# A walk-through of nanobody substitutions against a bacterial ASCH domain-containing protein

The most distinctive residue at this site is a loop glutamate, which follows directly after another glutamate and lies among nonpolar neighbours. The target is an ASCH domain-containing protein from Bacteria, and the binder is a nanobody, a single antibody domain that reaches its target through three loops, CDR1, CDR2 and CDR3. Nothing here was measured at the bench: the structures and the effects of each substitution all come from a structure prediction model.

Target sequence: MKALSVVTHAGELICSGKKTLEIRRWLPEEIPLIDLAIVQNQHRLSMERPTDEEGMVVAVVDVCCVREWDREDAESACSQWDSGWYAWELENIRVVRGKFKAPAKRRIYSIDIDYETLSFTEHYQKK

Starting nanobody sequence: QVQLVESGGGLVQPGRSLRLSCAASGYIFSVASMAWYRQAPGKQRELVASIGASGDTDYADSVKGRFTISRDNGKNTVYLQMNSLKPEDTAVYYCNVGRGTYWGQGTQVTVSS

In silico complex, binder last:
């Protein structure tokens, strides 16, 4: 599967359905990103520490639209707005049953998880 | 605000051509997959053609060889060239941000003698 890591607590907000926008300064090469695993990091990632082996797989999402982040989106992003960022719309949010450890890495990366082995407790769909 | 506006539909005789346009705004068009769907009365909406950000295309078997999807990233516009139109092509045609929830209002295409 493809994966995207999120900062501490962002994964919890995604799993509650409160956070429906992921905010980045960079664009994916191409969308849609289907069955994108969300890995919540436990430690901040940096150039010096680009991997967190204690990451937690919390959700699977689809990203079918990316737009410029607008001030009106601050609540859905669960973040303070600032200019020059992109909003990645999270849809078809599937909350993983029995969240488990996997490496968190920077950007979009491949993770050794078979989608068919996952089960889900919650499912949030955009109308 | 994401907006998709289709145009170019109309009433034409079998064997004729139409070109549909979809003007898009409010999102990063250049990285997005775009698609045309159609829905005939009493039928489910079906995929007609899709085009990826890199220009890769896919077509429903019923339109392959007759329809051509294309995009112009400079104009944020997707096109559907429909040649050799048949009565079974009669439908409302919808533009979609690929596999997403954003849809245009649709444009009617009617193929009748």
């Amino acid at each position: 599967m493809k994966a995207l890591s999120v900062v501490t607590h962002a994964g919890e907000l995604i799993c509650s359905g409160k956070k429906t926008l992921e905010i980045r300064r960079w664009l994916p090469e191409e969308i849609p990103l289907i069955d994108l695993a969300i890995v919540q990091n436990q430690h901040r990632l940096s150039m010096e520490r680009p991997t967190d082996e204690e990451g937690m797989v919390v959700a699977v999402v689809d990203v079918c639209c990316v737009r410029e982040w607008d001030r009106e989106d601050a609540e859905s992003a669960c973040s303070q707005w600032d200019s020059g960022w992109y909003a990645w719309e999270l849809e078809n949010i599937r909350v993983v049953r029995g969240k488990f450890k996997a490496p968190a890495k920077r950007r979009i990366y491949s993770i050794d998880i078979d989608y068919e082995t996952l089960s889900f407790t919650e499912h949030y769909q955009k109308k | 605000q994401v907006q998709l506006v289709e145009s170019g539909g109309g009433l034409v005789q079998p064997g004729r051509s139409l070109r549909l346009s979809c003007a898009a705004s409010g999102y990063i068009f250049s990285v997005a997959s775009m698609a045309w769907y159609r829905q005939a009365p009493g039928k489910q909406r079906e995929l007609v053609a899709s085009i990826g950000a890199s220009g890769d295309t896919d077509y429903a078997d019923s339109v392959k060889g007759r329809f051509t999807i294309s995009r112009d990233n400079g104009k944020n516009t997707v096109y559907l060239q429909m040649n050799s139109l048949k009565p079974e092509d009669t439908a409302v045609y919808y533009c979609n941000v690929g596999r997403g929830t954003y849809w245009g209002q649709g444009t009617q295409v009617t193929v009748s003698s």

Residues are numbered sequentially along each chain as shown. The distinctive glutamate is the target's E30. In the starting model, CDR2 residues A53 and S54 each gave it a backbone hydrogen bond, while the acidic D56 sat close by with the same charge. CDR1 lay along the target's L27, I31 and V66, with I28, V31 and S33 forming backbone hydrogen bonds. In CDR3, R99 packed on P32 and I34, and Y102 covered C65 and E89. Each step below was tried on the best design so far, called the reference.

1. Step 1 combined two substitutions, Y27F in CDR1 and A53I in CDR2. Given Y27F with A53I, the model expected binding that was improved. Y27 had packed against the target's C65, and F27 did the same without the tyrosine hydroxyl. A53 had packed on E30 and held it with a backbone hydrogen bond, and I53 kept both contacts with a larger nonpolar side chain. Nearby, the side chain of S33 gained a hydrogen bond to E30, while V31 lost its packing on I31 and R99 its packing on I34. The extra nonpolar surface of I53 may have helped, but the two substitutions were not separated. Both were carried forward into the new reference.

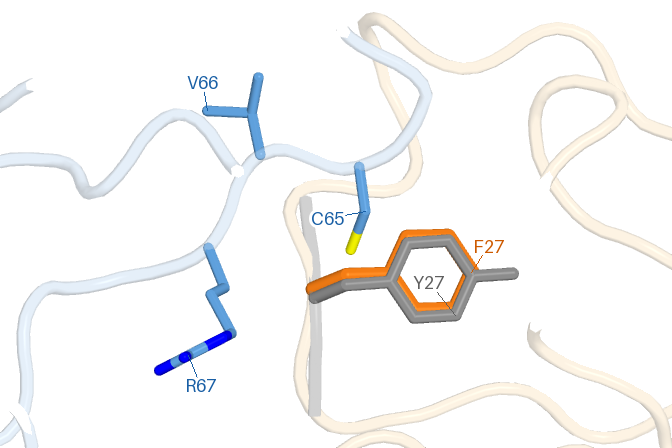
Close-up of Y27F near target residues C65, V66 and R67, with the old side chain in gray, the new one in orange and the target's residues in blue. Throughout, dashed lines are the polar contacts of just the one model drawn; the description keeps to bonds found in a majority of the models.

2. Step 2 was G100L, in CDR3. The interaction between the target and the G100L variant was predicted to suffer badly. G100 had sat only loosely beside the target's C64 and E91, and L100 found no lasting contact at all. The neighbouring R99 moved its packing from P32 to I34 and formed a salt bridge with D62, which did not make up for the change. Leucine is far bulkier than glycine, so the likeliest inference is that this spot had little room for a side chain. The reference stayed as it was.

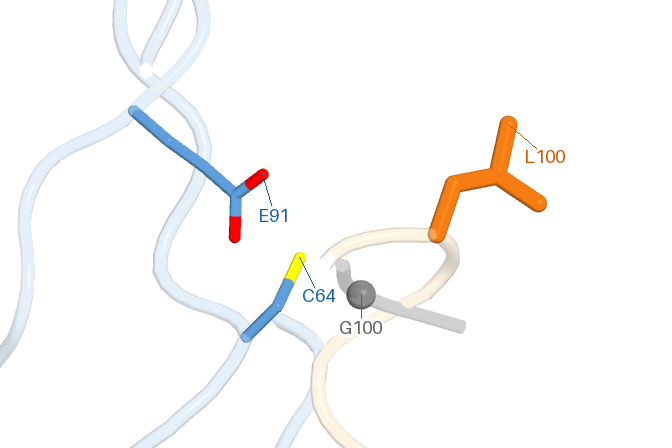
Close-up of G100L, with target residues C64 and E91.

3. Step 3 was G52D, in CDR2. Relative to the reference, predicted binding deteriorated. G52 had only a slight contact with the target's E30, whereas D52 placed a negative charge close to that negative residue. D56 was no longer near E30, and R99 lost its packing on P32. Repulsion between the two acids probably contributed. G52 was kept.

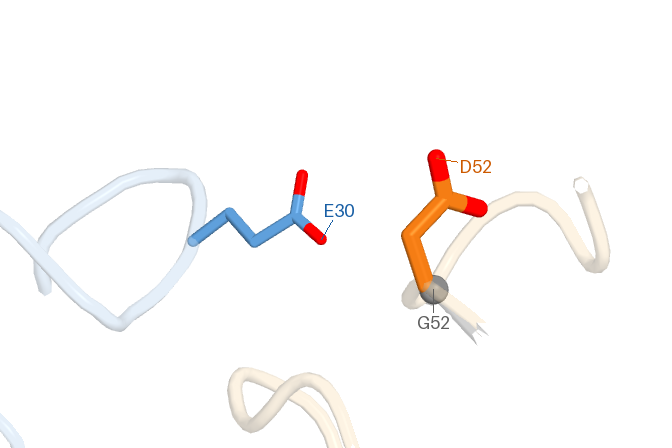
Close-up of G52D beside target residue E30.

4. Step 4 returned to position 100 with G100K. Given G100K, the model expected binding that was greatly diminished. A positive lysine might have been drawn to the target's E91, which the glycine had lightly touched, yet K100 made no steady contact with the target. R99 gained packing on I34. As with leucine, the size of the side chain may have been the problem, and here an opposite charge nearby did not rescue it. The reference was unchanged.

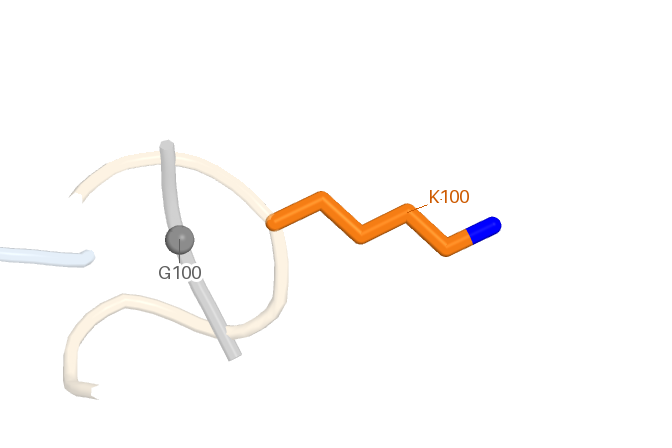
Close-up of G100K, with the old binder laid onto the new pose and no target residue close enough to be drawn.

5. Step 5 was I53L, in CDR2. The interaction between the target and the I53L variant was predicted to suffer. I53 had packed on the target's E30 and given it a backbone hydrogen bond; L53 kept the packing but lost the bond. R99 also lost its contact with P32. Leucine and isoleucine are alike in size and polarity, so the difference presumably lay in shape, with the isoleucine branch suiting this position better. I53 stayed.

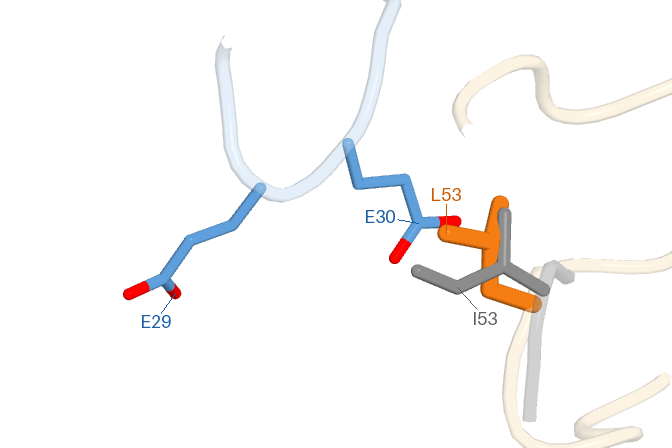
Close-up of I53L near target residues E29 and E30.

6. Step 6 was Y102Q, in CDR3. Relative to the reference, predicted binding deteriorated sharply. Y102 had packed on the target's C65 and E89 and hydrogen-bonded to E89, but Q102 made only slight contact with E89 and K126. The disturbance spread: F27 came away from C65, R99 shifted from P32 to I34, and D56 no longer sat near E30. Glutamine is polar but smaller than tyrosine, and it probably could not replace the lost packing. Y102 was retained.

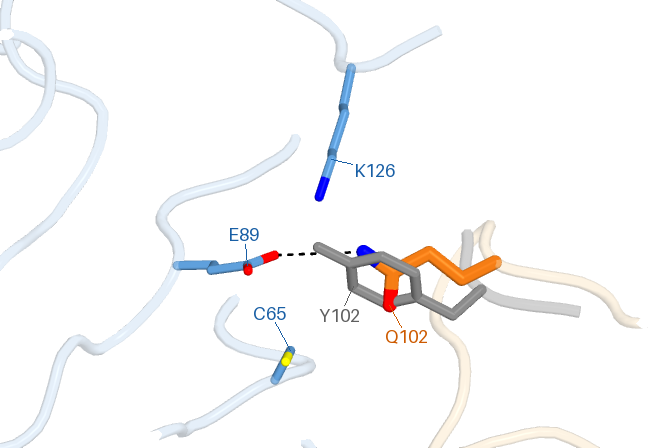
Close-up of Y102Q with target residues C65, E89 and K126.

7. Step 7 paired V31F in CDR1 with I53S in CDR2. Given V31F with I53S, the model expected binding that was greatly diminished. In the reference, V31 packed on the target's L27 and shared a backbone hydrogen bond with I31, while I53 packed on E30 and bonded to it through its backbone. For the double variant, the model did not settle on a placement reliable enough to read contacts from. The contacts therefore explain nothing here, and neither substitution can be singled out. Neither was kept.

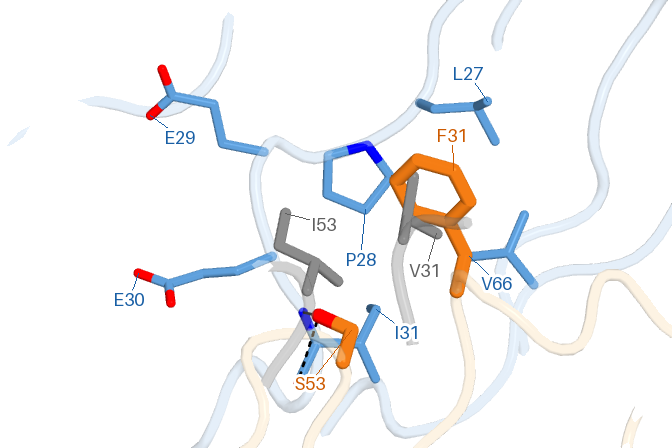
Close-up of V31F and I53S around target residues L27, P28, E29, E30, I31 and V66.

8. Step 8 was A32P, in CDR1. The interaction between the target and the A32P variant was predicted to suffer badly. A32 had packed on the target's I31, between two residues, V31 and S33, that hydrogen-bond to I31 through their backbones. With P32 in the binder, no dependable pose emerged. Proline stiffens the backbone, so it may have upset the strand-like pairing on either side. A32 remained in the reference.

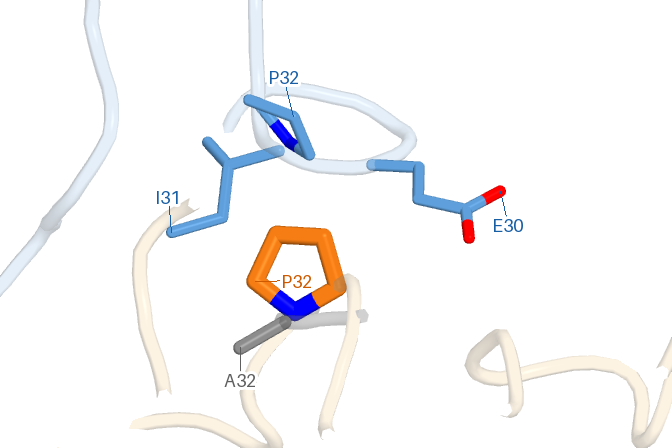
Close-up of A32P, with the variant laid onto the earlier design's pose, near target residues E30, I31 and P32.

9. Step 9 combined G26L in CDR1 with G100M in CDR3. Relative to the reference, predicted binding deteriorated sharply. L26 touched the target's R67 as lightly as G26 had, and M100 made slight contact with C64, C65 and E91. V2 gained packing on C65, and V31 and V97 on I31, but S33 lost its side-chain bond to the backbone of I31, R99 left P32, and D56 was no longer near E30. The pair was not separated, though the bulk of M100 is a plausible culprit given the other replacements of G100. Both glycines stayed.

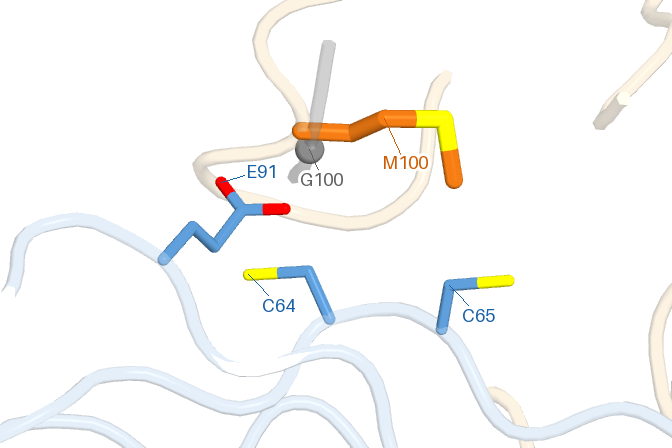
Close-up of G100M with target residues C64, C65 and E91.

10. Step 10 was V31N, in CDR1. Given V31N, the model expected binding that was greatly diminished. V31 had packed on the target's L27 and shared a backbone hydrogen bond with I31. N31 kept that bond and added one from its side chain to the backbone of P28, but its packing on L27 was gone. The likely cost was replacing a nonpolar side chain with a polar one beside a leucine. V31 was kept.

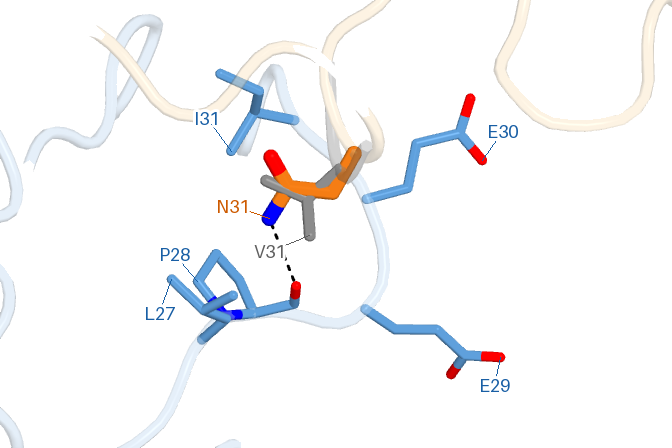
Close-up of V31N among target residues L27, P28, E29, E30 and I31.

11. Step 11 was I53R, in CDR2. The interaction between the target and the I53R variant was predicted to suffer. R53 kept everything I53 had offered, both the packing on the target's E30 and the backbone hydrogen bond to it, and its side chain added a hydrogen bond to the backbone of E29. On contacts alone this looks like a gain, so they do not explain the result. I53 remained.

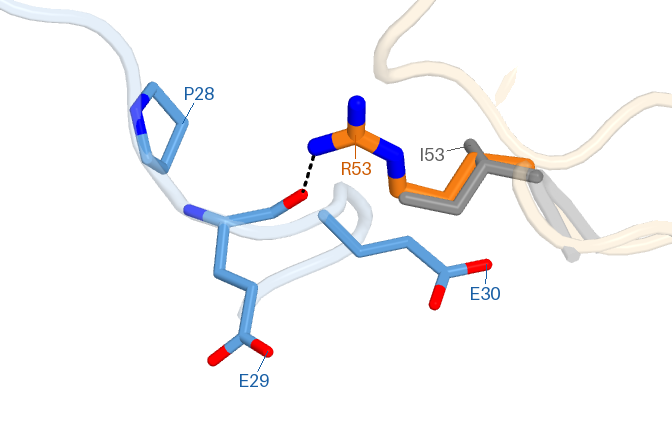
Close-up of I53R near target residues P28, E29 and E30.

12. Step 12 was Y102R, in CDR3. Relative to the reference, predicted binding persisted about unchanged. Y102 had packed on the target's C65 and E89 and hydrogen-bonded to E89. R102 still packed on C65 and formed a salt bridge with E89, but it also lay close to the positive R67 and K126, and R99 lost its packing on P32. The attraction to E89 may have been offset by this crowding of like charges. With no gain predicted, the reference kept Y102.

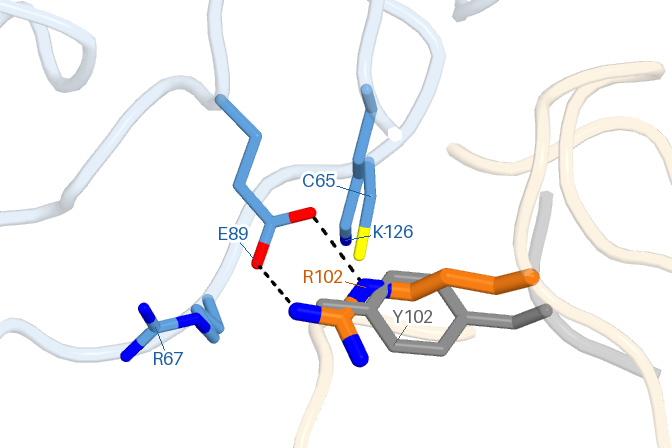
Close-up of Y102R with target residues C65, R67, E89 and K126.

13. Step 13 paired F27A in CDR1 with G98W in CDR3. Given F27A with G98W, the model expected binding that was greatly diminished. F27 had packed on the target's C65, and G98 had sat loosely near P32 and C64. No trustworthy pose was produced for the variant. One substitution removed an aromatic ring and the other added a large one, so either could have done the damage. Neither was carried forward.

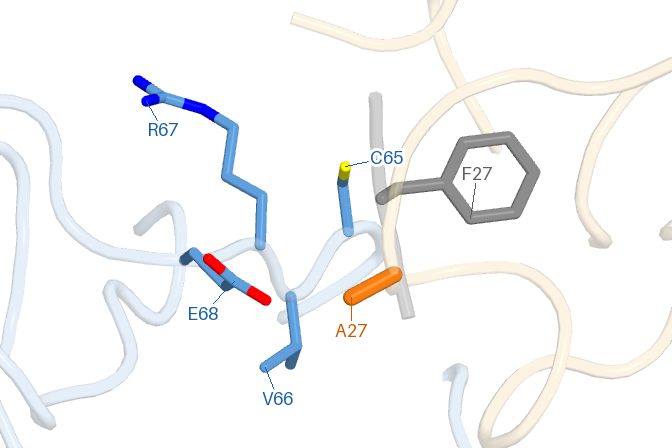
Close-up of F27A, with the variant laid onto the earlier design's pose, near target residues C65, V66, R67 and E68.

14. Step 14 joined I28L in CDR1 to I53R in CDR2. The interaction between the target and this double variant was predicted to suffer badly. I28 had packed on the target's L27, V66, R67 and Y86, with a backbone hydrogen bond to V66. Again the model gave no pose firm enough to show what replaced those contacts. I53R alone had fared less badly, which suggests, without proving, that I28L added a cost. The reference was unchanged.

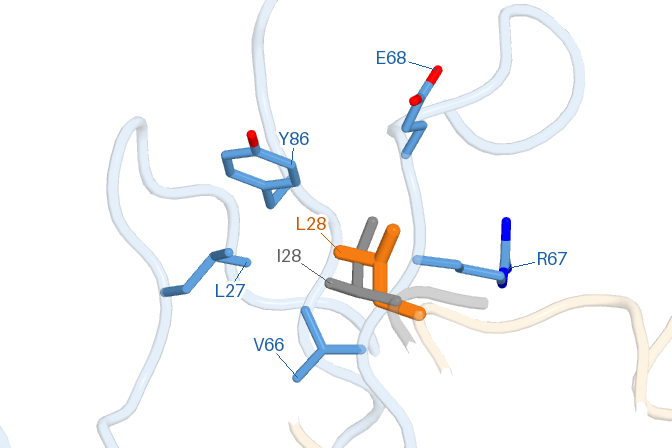
Close-up of I28L with target residues L27, V66, R67, E68 and Y86.

15. Step 15 was S33Q, in CDR1. Relative to the reference, predicted binding improved. S33 had hydrogen-bonded to the target's E30 and, through both its side chain and its backbone, to I31. Q33 kept the bond to E30 and the backbone bond to I31, gave up the side-chain one, and added packing on E30 and P32. The longer side chain probably covered more of the loop while staying polar and uncharged. S33Q joined Y27F and A53I in the new reference.

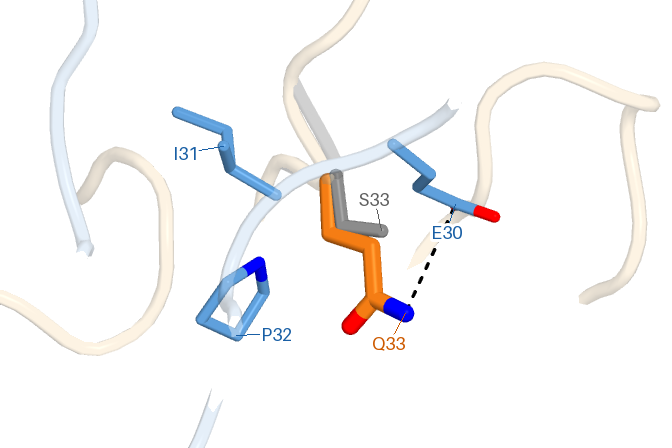
Close-up of S33Q with target residues E30, I31 and P32.

16. Step 16 combined I28T and Q33R, both in CDR1. Given I28T with Q33R, the model expected binding that was diminished. T28 kept its packing on the target's L27 and its backbone bond to V66, and its side chain added another bond to the V66 backbone, but packing on V66, R67 and Y86 was lost. R33 kept only the backbone bond to I31, losing both its hydrogen bond to E30 and its packing on E30 and P32. Lost packing at both positions may account for the decline, but the shares cannot be divided. I28 and Q33 stayed.

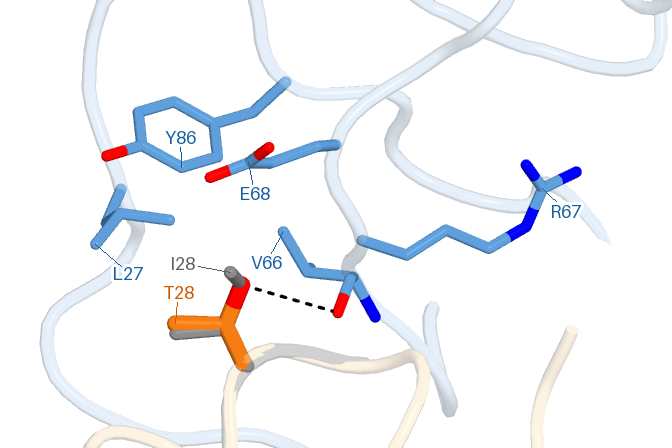
Close-up of I28T with target residues L27, V66, R67, E68 and Y86.

17. Step 17 was G98S, in CDR3. The interaction between the target and the G98S variant was predicted to suffer. G98 had only brushed the target's P32 and C64, whereas S98 packed on P32, and R99 gained packing on I34. In exchange, Q33 lost its hydrogen bond to E30 and its packing on P32, and D56 was no longer near E30. The added side chain may have displaced Q33 from P32. G98 was kept.

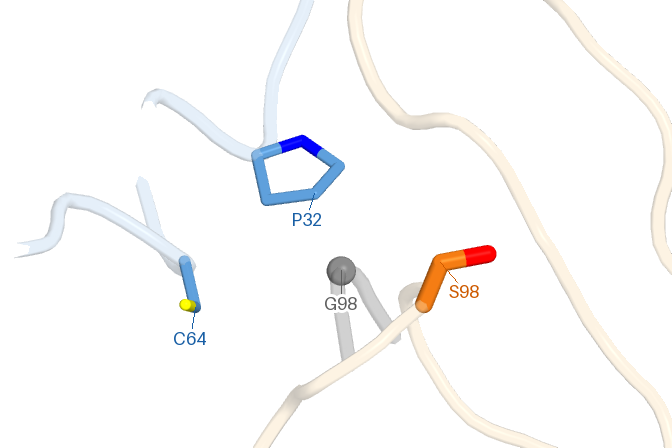
Close-up of G98S with target residues P32 and C64.

The best design overall was therefore the starting nanobody with Y27F, A53I and S33Q, and it is predicted to bind better than the start.

Final nanobody sequence: QVQLVESGGGLVQPGRSLRLSCAASGFIFSVAQMAWYRQAPGKQRELVASIGISGDTDYADSVKGRFTISRDNGKNTVYLQMNSLKPEDTAVYYCNVGRGTYWGQGTQVTVSS

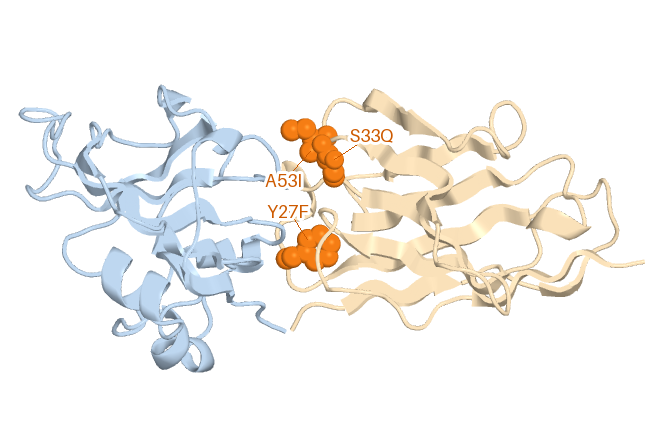
The whole final complex, with the target in pale blue, the binder in pale orange and the side chains that differ from the start shown as orange spheres.

What this target wants from a binder, as far as the predictions go, is a close-fitting CDR1. They favor a nonpolar side chain at position 31, against the target's L27, and a small residue other than proline at 32. Position 33 suits a longer, uncharged polar side chain that can both bond to E30 and pack beside P32. An aromatic residue at 27, over C65, and isoleucine at 28, against L27, V66 and Y86, also look suitable, but every substitution there was tested alongside another, so that advice is less certain.

In CDR2, the predictions favor isoleucine at 53 over leucine or arginine, and they disfavor an acid at 52, where it would face E30. In CDR3, position 102 needs a side chain large enough to pack on C65 and engage E89: tyrosine and arginine looked equivalent, while glutamine fell well short. Glycine is the favored choice at 100, where every larger residue tried went with a much weaker prediction, and at 98, where even serine was unfavorable. R99, which packs on P32, was never varied, so its own importance remains untested.

The broader lesson is that an added contact is not always a gain. Several variants gained a hydrogen bond, a salt bridge or new packing and were still predicted to bind less well, often while neighbouring contacts were lost.